# Antibody substitutions against a bacterial plasmid stabilization system protein

The target is a bacterial plasmid stabilization system protein, possibly one domain of it. Its site combines a short hydrophobic strand with neighbouring loops and helices that carry both charged and nonpolar side chains.

Target sequence: MNVKKVLVLKEAAMDLEEGRLFYDRKEKGIGDYFFNCLISDLESIKLYAGVHSKRFGFYRILSKRFPFAIYYEIDKEIARVIAILDMRRDPAWIRGKLSVRKIT

Starting antibody Fv: VH: QVQLVQSGAEVKKPGASVKVSCKASGYGSTILGLNWMRQAPGQGLEWMGWIFFFSGQQTYADKFQGRVTFTLDTSISTAYMELSRLRSDDTAVYYCAKPQVGGTKRYALKIWGQGTLVTVSS VL: DVVMTQSPLSLPVTLGQPASISCRSSQSPPPSNGIFYLHWYLQKPGQSPQLLIYEVSNRVSGVPDRFSGSGSGTDFTLKISRVEAEDVGVYYCMQSLHDLDTFGQGTKLEIK

Predicted structure:
């Protein structure tokens, strides 16, 4: 469905900043590229909210360029992004992160 | 290391508005999110809210809802806090602060601006 | 809304003696992977606040080991084992919960 607003919760904003730092440490300029790609993926939620498959009870977008996933939920016309996590991490770790960030 | 440098002291009359700037410099200086606090003379710290650059997302403490606006210009690494309809009890030092990027210190405000005194008097 | 209550609000201490500051939250946050987002700051006279302890008990690099933090749930404590003159200032606890940060009222530590 069409959502009117995408909110990035504070934990997910910090995930994004940490991912940016991680890639910037690997090679200068890669952090900014990662960031811009993830922002583009976040913006796509306005168009494609609700059509993504679910994982651990949340909608999941796989980033186009990076091995990261964006996890979100929909409440009325608002998509809430709760996590932006490295898909190479242990699935149990990912599930743990999502379970403690669930708001309702 | 990131440093936060704030605009200078301001004197305002009741009913006016004030806009305080906070500029990041140094390695990793792009501001994605920033917290604002204030401290009235002889009083404790108050958290005013937080801004994240994406979609103009702002969170305000209830006390300031409707009077405060946060903005962020990522192109010059500068954040702004505007407080409107000033009252004498808005006299305070205003601080910006952020967590250090990277590491395990989530939500902990490691990096602080120097503070901006705003005086509201007739 | 979360209310953070510090005790005492004024703490005169003799040099070399221990000091203890209590911080109580009106709500117990669910721990994020067993982590309480409770932090301690010191504001020395005329300075911006500085982070001392993050996530209950972790000292920031450069903070002396005479500072220690403890607690869980709603009750947290900052201890200074031997107060020194440089420890003078106002101590704040801060908790993050549901994207909101809340400071305690502050505890002013002074040398008798």
């Amino acid at each position: 469905m069409n959502v009117k607003k995408v909110l990035v919760l504070k934990e997910a904003a910090m995930d994004l900043e940490e991912g940016r730092l991680f890639y910037d440490r690997k090679e200068k300029g890669i952090g900014d590229y990662f960031f811009n790609c993830l922002i583009s993926d976040l913006e796509s939620i306005k168009l494609y909210a609700g059509v993504h498959s679910k994982r651990f009870g949340f909608y999941r977008i796989l980033s186009k360029r990076f091995p990261f996933a964006i996890y979100y939920e929909i409440d009325k016309e608002i998509a809430r992004v709760i996590a932006i996590l490295d898909m190479r991490r242990d699935p149990a770790w990912i599930r743990g992160k999502l379970s403690v960030r669930k708001i309702t | 290391q990131v440093q936060l440098v704030q605009s200078g002291a301001e004197v305002k009359k009741p009913g006016a508005s004030v806009k305080v700037s906070c500029k990041a410099s140094g390695y990793g200086s792009t501001i994605l999110g920033l917290n604002w606090m204030r401290q009235a003379p002889g009083q404790g710290l108050e958290w005013m809210g937080w801004i994240f650059f994406f979609s103009g997302q702002q969170t305000y403490a209830d006390k300031f809802q409707g009077r405060v606006t946060f903005t962020l210009d990522t192109s010059i690494s500068t954040a702004y806090m505007e407080l409107s309809r000033l009252r004498s009890d808005d006299t305070a030092v205003y601080y910006c602060a952020k967590p250090q990027v990277g590491g395990t210190k989530r939500y902990a405000l490691k990096i602080w601006g120097q503070g901006t005194l705003v005086t509201v008097s007739s | 809304d979360v209310v953070m209550t510090q005790s005492p609000l004024s703490l005169p201490v003799t040099l070399g003696q221990p000091a203890s500051i209590s911080c109580r939250s009106s709500q117990s946050p669910p721990p994020s992977n067993g982590i309480f987002y409770l932090h301690w700051y010191l504001q020395k006279p005329g300075q911006s606040p500085q982070l001392l302890i993050y996530e209950v008990s972790n000292r920031v690099s450069g903070v002396p080991d005479r500072f220690s933090g403890s607690g869980s749930g709603t009750d947290f404590t900052l201890k200074i084992s031997r107060v020194e003159a440089e420890d003078v200032g106002v101590y704040y606890c801060m908790q993050s919960l549901h994207d909101l940060d809340t400071f305690g009222q502050g505890t002013k530590l002074e040398i008798k």

Numbering runs sequentially along each chain, and antibody residues are marked heavy or light. Every structure and outcome here reflects a computed picture of the interface rather than an experiment.

At the start, heavy Trp50, Phe52, Phe53 and Phe54 in CDR-H2 cover the target's strand and adjoining helices. Heavy Asn35 and light Asp101 hold target Lys10, while CDR-H3 lies along the helix bearing target Glu11 and Glu18.

## Light Asp99Thr

Light Asp99Thr leaves predicted affinity about the same, so the starting design remains the running best. The CDR-L3 aspartate rests against target Lys10 and hydrogen-bonds to its backbone, whereas threonine finds no lasting partner. Those contacts apparently bring little net benefit.

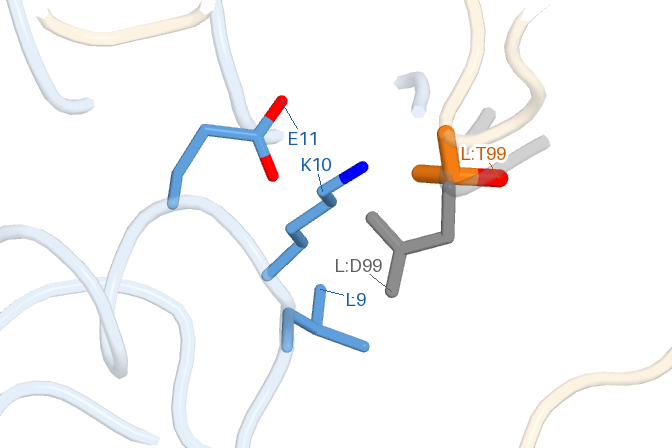
Light Asp99Thr is shown with the old side chain in gray, the new in orange, and target Leu9, Lys10 and Glu11 in blue. Throughout, dashed lines are the polar contacts of just the one model drawn; some don't hold up in repeat predictions, and the text doesn't count them.

## Heavy Leu32Ile

Heavy Leu32Ile is expected neither to help nor to hurt, and is not kept. Both isomers sit against target Glu17 and Phe35, suggesting that this CDR-H1 position tolerates either branching pattern.

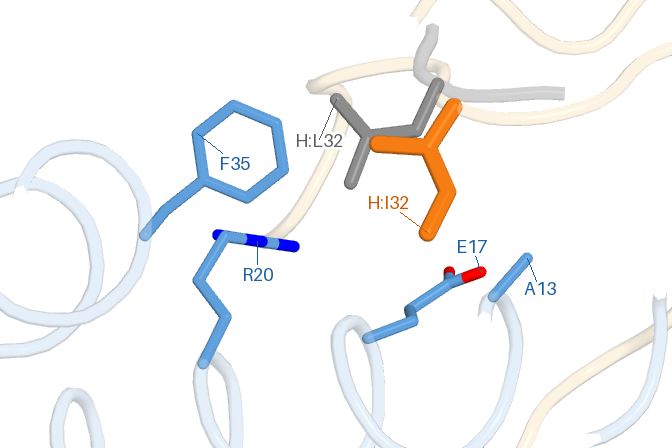
Heavy Leu32Ile is shown with target Ala13, Glu17, Arg20 and Phe35.

## Heavy Gly102Leu

With heavy Gly102Leu, predicted affinity holds level, and glycine stays. This CDR-H3 glycine only grazes target Leu21, and leucine makes no stable contact. The antibody shifts, gaining a salt bridge from heavy Lys98 to target Glu17 but losing those from heavy Arg106 to target Asp15 and Glu18, changes that may offset each other.

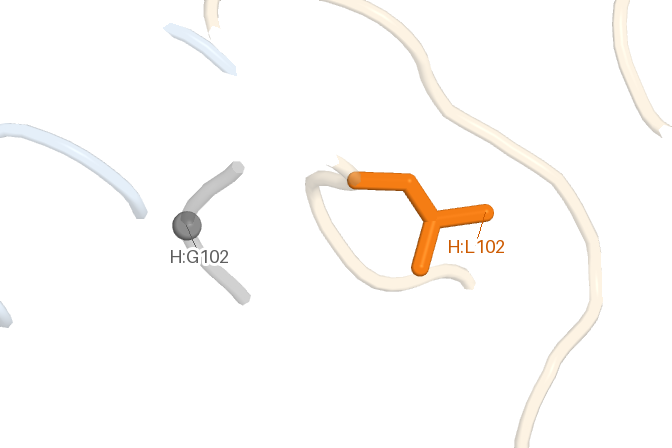
Heavy Gly102Leu is shown with the earlier antibody superposed on the new pose.

## Heavy Leu32His

Heavy Leu32His is predicted to improve binding and becomes the running best. Histidine keeps leucine's contacts with target Glu17 and Phe35 and adds a hydrogen bond to the glutamate. A ring with polar nitrogens plausibly suits this boundary between an acid and an aromatic side chain.

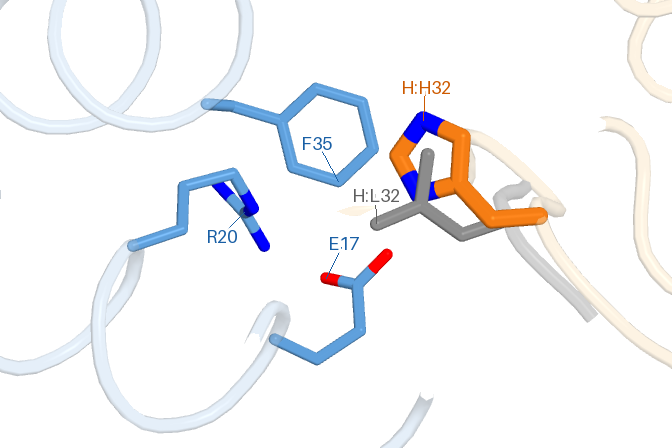
Heavy Leu32His appears beside target Glu17, Arg20 and Phe35.

## Heavy His32Leu and Lys110Glu

Together, heavy His32Leu and Lys110Glu roughly tie with the running best by the score, and neither is retained. Leucine still touches target Glu17 and Phe35 but gives up the hydrogen bond, while heavy position 110 in CDR-H3 has no persistent target contact with either charge. A new contact between heavy Tyr27 and target Leu21 might compensate, but the two substitutions' effects cannot be separated here.

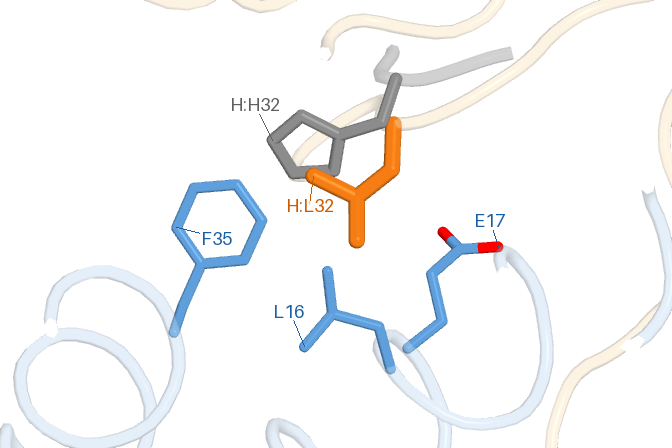
Heavy His32Leu is drawn with target Leu16, Glu17 and Phe35.

## Heavy Phe52Thr

Predicted affinity falls sharply with heavy Phe52Thr, so phenylalanine stays. Its ring lies against target Val8 and Ala13, whereas threonine merely brushes the alanine. The small polar side chain probably cannot fill the space between strand and helix. The hydrogen bond from heavy His32 to target Glu17 also disappears.

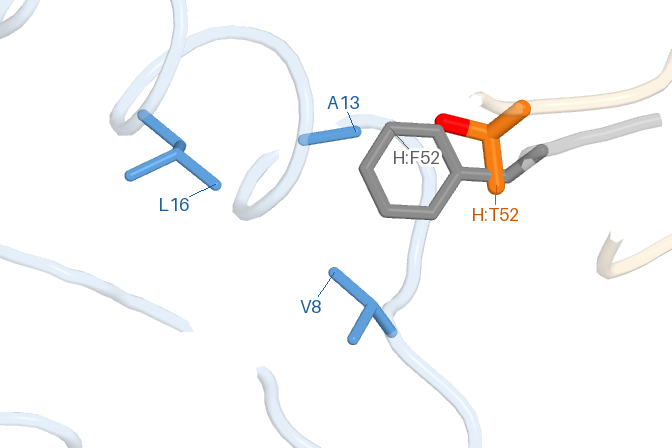
Heavy Phe52Thr is shown with target Val8, Ala13 and Leu16.

## Heavy Gly102Met

Heavy Gly102Met makes no appreciable difference to predicted binding and is set aside. Glycine skims target Glu18, and methionine, like leucine earlier, settles on nothing. Contacts form elsewhere with target Lys97 and Val100 as others with target Glu17 and Leu21 fade.

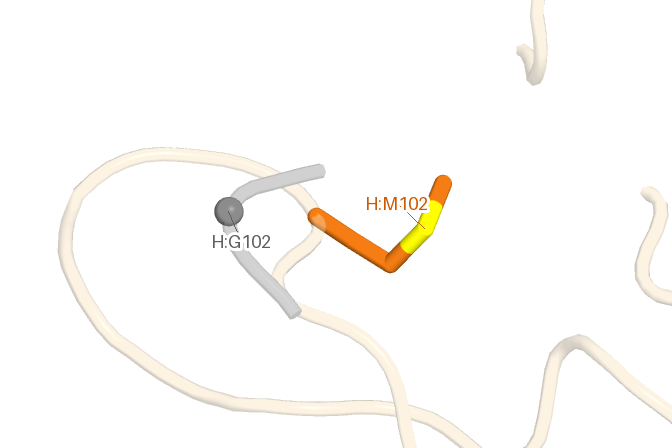
Heavy Gly102Met is drawn with the earlier antibody overlaid on the new pose.

## Heavy Phe54Val

Heavy Phe54Val is expected to hurt and is dropped. Phenylalanine spans target Val6, Val8, Ile39, Leu42 and Glu43, while valine reaches only target Phe35 and Ile39. Hydrophobicity alone seems insufficient without the size to cover this largely nonpolar patch.

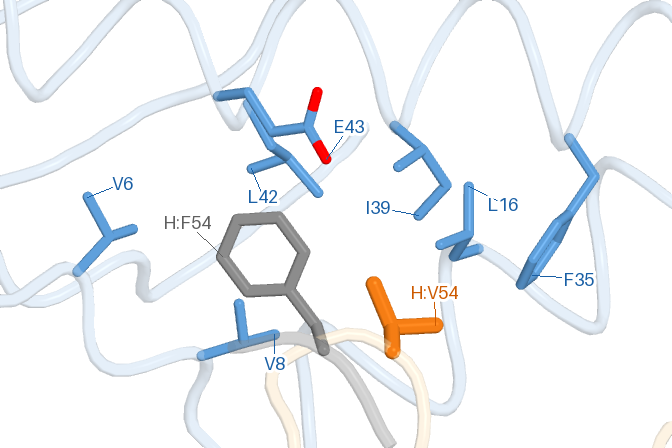
Heavy Phe54Val appears among target Val6, Val8, Phe35, Ile39, Leu42 and Glu43.

## Heavy Trp50Asp

Heavy Trp50Asp is far inferior by the score and is not carried forward. Tryptophan presents a broad face to target Leu9, Lys10 and Ala13. With aspartate the antibody cannot be placed reliably, so its contacts are unknown, though losing that aromatic surface is a likely cause.

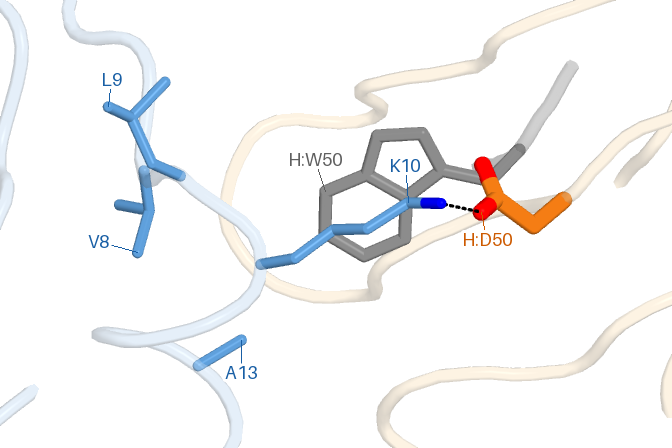
Heavy Trp50Asp is drawn with target Val8, Leu9, Lys10 and Ala13.

## Heavy His32Ser

Heavy His32Ser is predicted to impair binding, and histidine remains. Serine preserves the hydrogen bond to target Glu17 but no longer reaches target Phe35. The polar interaction apparently cannot replace contact with that ring.

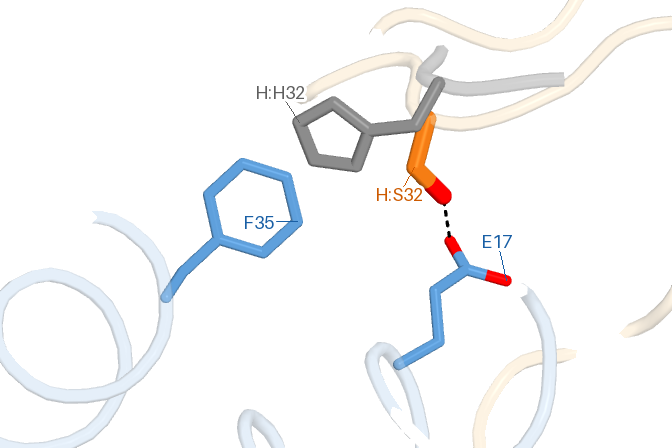
Heavy His32Ser is shown with target Glu17 and Phe35.

## Heavy Arg106Asp and light Asn33Phe

Combining heavy Arg106Asp with light Asn33Phe is expected to hurt badly, and both are discarded. The CDR-H3 arginine lies against target Glu11, albeit near the like charge of target Arg101; aspartate makes no lasting contact. In CDR-L1, the change to phenylalanine trades target Val100 for Trp93. Placing an acid beside an acidic helix may be costly, but either substitution could be responsible.

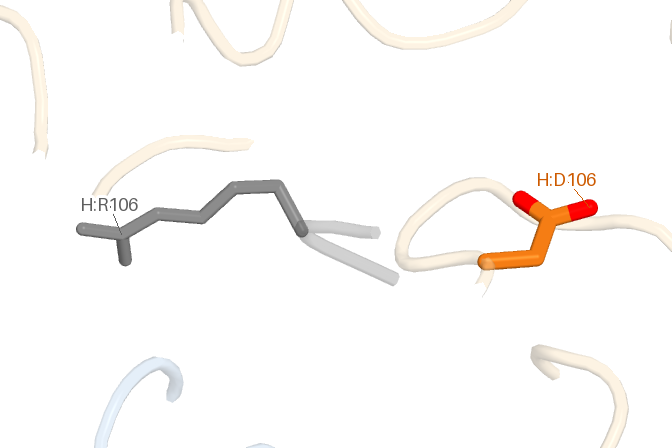
Heavy Arg106Asp is shown with the earlier antibody aligned to the new pose.

## Heavy Phe53Arg and light Asp99Asn

Predicted affinity rises with heavy Phe53Arg plus light Asp99Asn, and both enter the running best. Arginine keeps contact with target Phe35, lets go of target Ile39 and hydrogen-bonds to target Asn36. Asparagine stays against target Leu9 and loses the contacts with target Lys10, but removes a negative charge near target Glu11. The new bond, reduced repulsion or both could explain the gain. Meanwhile, heavy His32 loses its hydrogen bond to target Glu17.

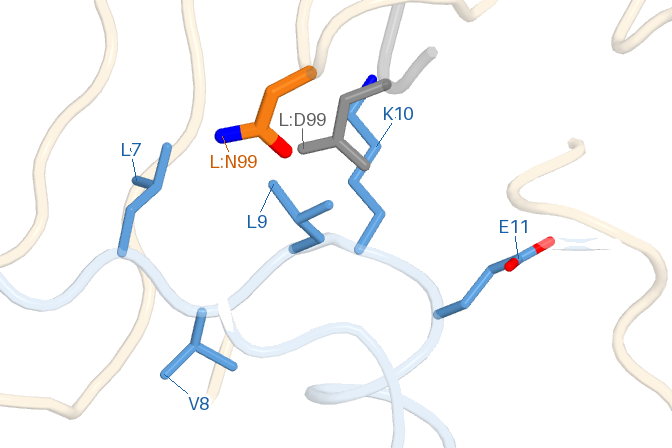
Light Asp99Asn appears alongside target Leu7 through Glu11.

## Heavy Val101Lys

Heavy Val101Lys is predicted to impair binding severely, so valine stays. From CDR-H3, valine nestles against target Glu17, Glu18 and Leu21, whereas lysine retains only the leucine contact. No salt bridge forms despite the nearby acids, suggesting that a compact nonpolar fit matters more here than complementary charge.

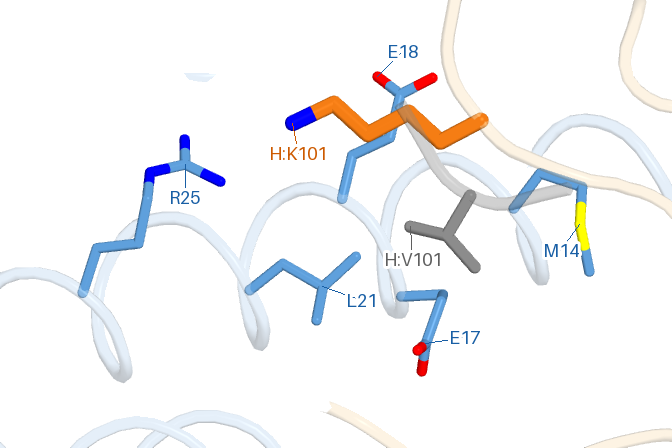
Heavy Val101Lys is shown with target Met14, Glu17, Glu18, Leu21 and Arg25.

## Heavy Phe54Asp

The heavy Phe54Asp variant is inferior by the score and is left behind. The ring's contacts, from target Val6 and Val8 across to Ile39, Leu42 and Glu43, vanish, and aspartate establishes none of its own. A short carboxylate is presumably ill suited to a greasy patch edged by glutamate.

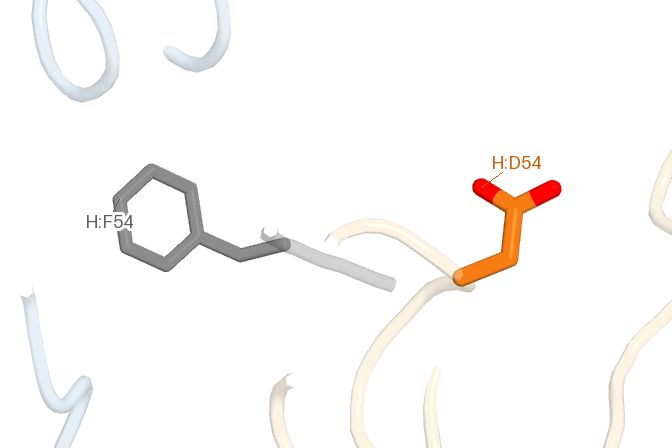
Heavy Phe54Asp is drawn with the earlier antibody superposed on the new pose.

## Heavy His32Leu

Heavy His32Leu is expected to help and joins the running best. Both residues touch target Glu17 and Phe35, so the local contacts do not explain the gain. Histidine has already lost its hydrogen bond in this background, which may remove its earlier advantage. Elsewhere, heavy Phe52 gains target Leu16, while heavy Arg53 loses its bond to target Asn36.

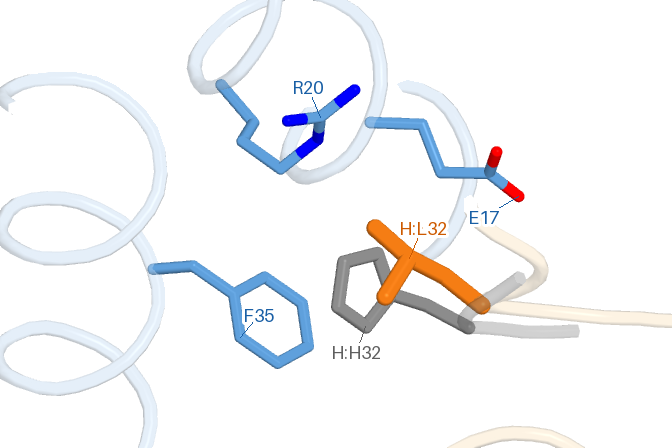
Heavy His32Leu appears beside target Glu17, Arg20 and Phe35.

## Heavy Leu32Gln and Ser55Phe

With heavy Leu32Gln and Ser55Phe together, predicted affinity falls, and neither is kept. Glutamine maintains contact with target Glu17 and Phe35. In CDR-H2, serine scarcely reaches target Glu43 and Lys46, whereas phenylalanine covers target Val6, Val8, Leu42 and Glu43. However, heavy Phe52, Arg53 and Phe54 lose target Leu16, Phe35 and Val6, respectively. The added ring may compete with its neighbours, although glutamine could also contribute.

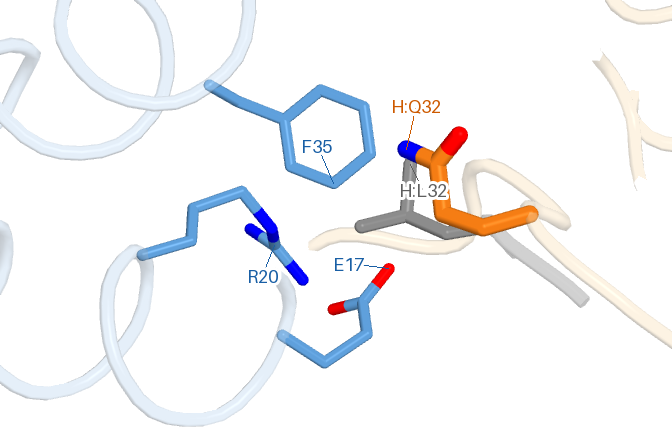
Heavy Leu32Gln is drawn with target Glu17, Arg20 and Phe35.

## Heavy Gly28Asn

Heavy Gly28Asn is superior by the score and is adopted. Where glycine has no stable contact, asparagine hydrogen-bonds to target Arg20 and leans on target Leu21. The amide probably helps by extending CDR-H1's hold along the helix.

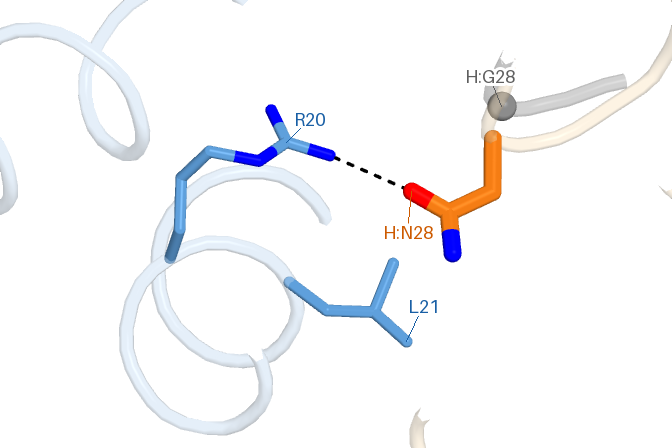
Heavy Gly28Asn is shown with target Arg20 and Leu21.

## The resulting antibody

The overall best design carries heavy Gly28Asn, heavy Phe53Arg and light Asp99Asn, with heavy position 32 back at leucine. It is far superior to the start by the score, and its interface is predicted with confidence.

Final sequence: VH: QVQLVQSGAEVKKPGASVKVSCKASGYNSTILGLNWMRQAPGQGLEWMGWIFRFSGQQTYADKFQGRVTFTLDTSISTAYMELSRLRSDDTAVYYCAKPQVGGTKRYALKIWGQGTLVTVSS VL: DVVMTQSPLSLPVTLGQPASISCRSSQSPPPSNGIFYLHWYLQKPGQSPQLLIYEVSNRVSGVPDRFSGSGSGTDFTLKISRVEAEDVGVYYCMQSLHNLDTFGQGTKLEIK

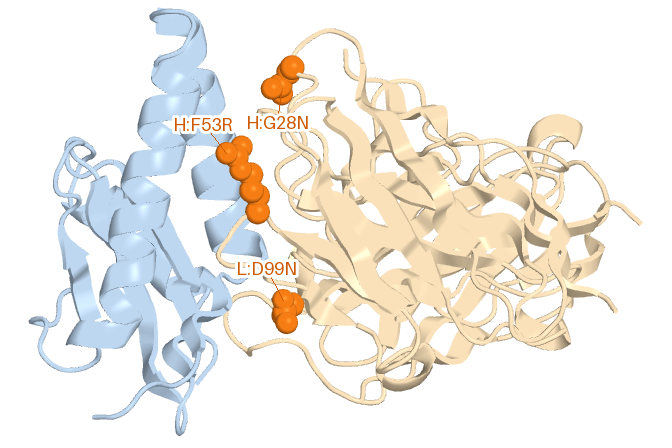
The whole complex shows the target in pale blue and the antibody in pale orange, with side chains that differ from the start as orange spheres.

## What this target wants from a binder

The predictions favor an aromatic core in CDR-H2: heavy Trp50 against target Lys10 and Ala13, heavy Phe52 between strand and helices, and heavy Phe54 over the patch around target Val8 and Ile39. Beside it, they favor compact, nonpolar heavy Val101 and a residue at heavy 32 that reaches both target Glu17 and Phe35, with leucine or histidine preferred according to the background.

Around that core, the favored side chains are polar. Heavy Asn28 engages target Arg20, while heavy Asn35 and light Asp101, neither of them varied, hold target Lys10. Heavy Arg53 and neutral light Asn99 are supported as a pair.

The predictions argue against shrinking the core aromatics, replacing them with acids or putting lysine at heavy 101. An acid at heavy 106 and an extra ring at heavy 55 are also suspect, though each appears only alongside another substitution. Hydrophobic bulk at heavy 102 brings no predicted benefit.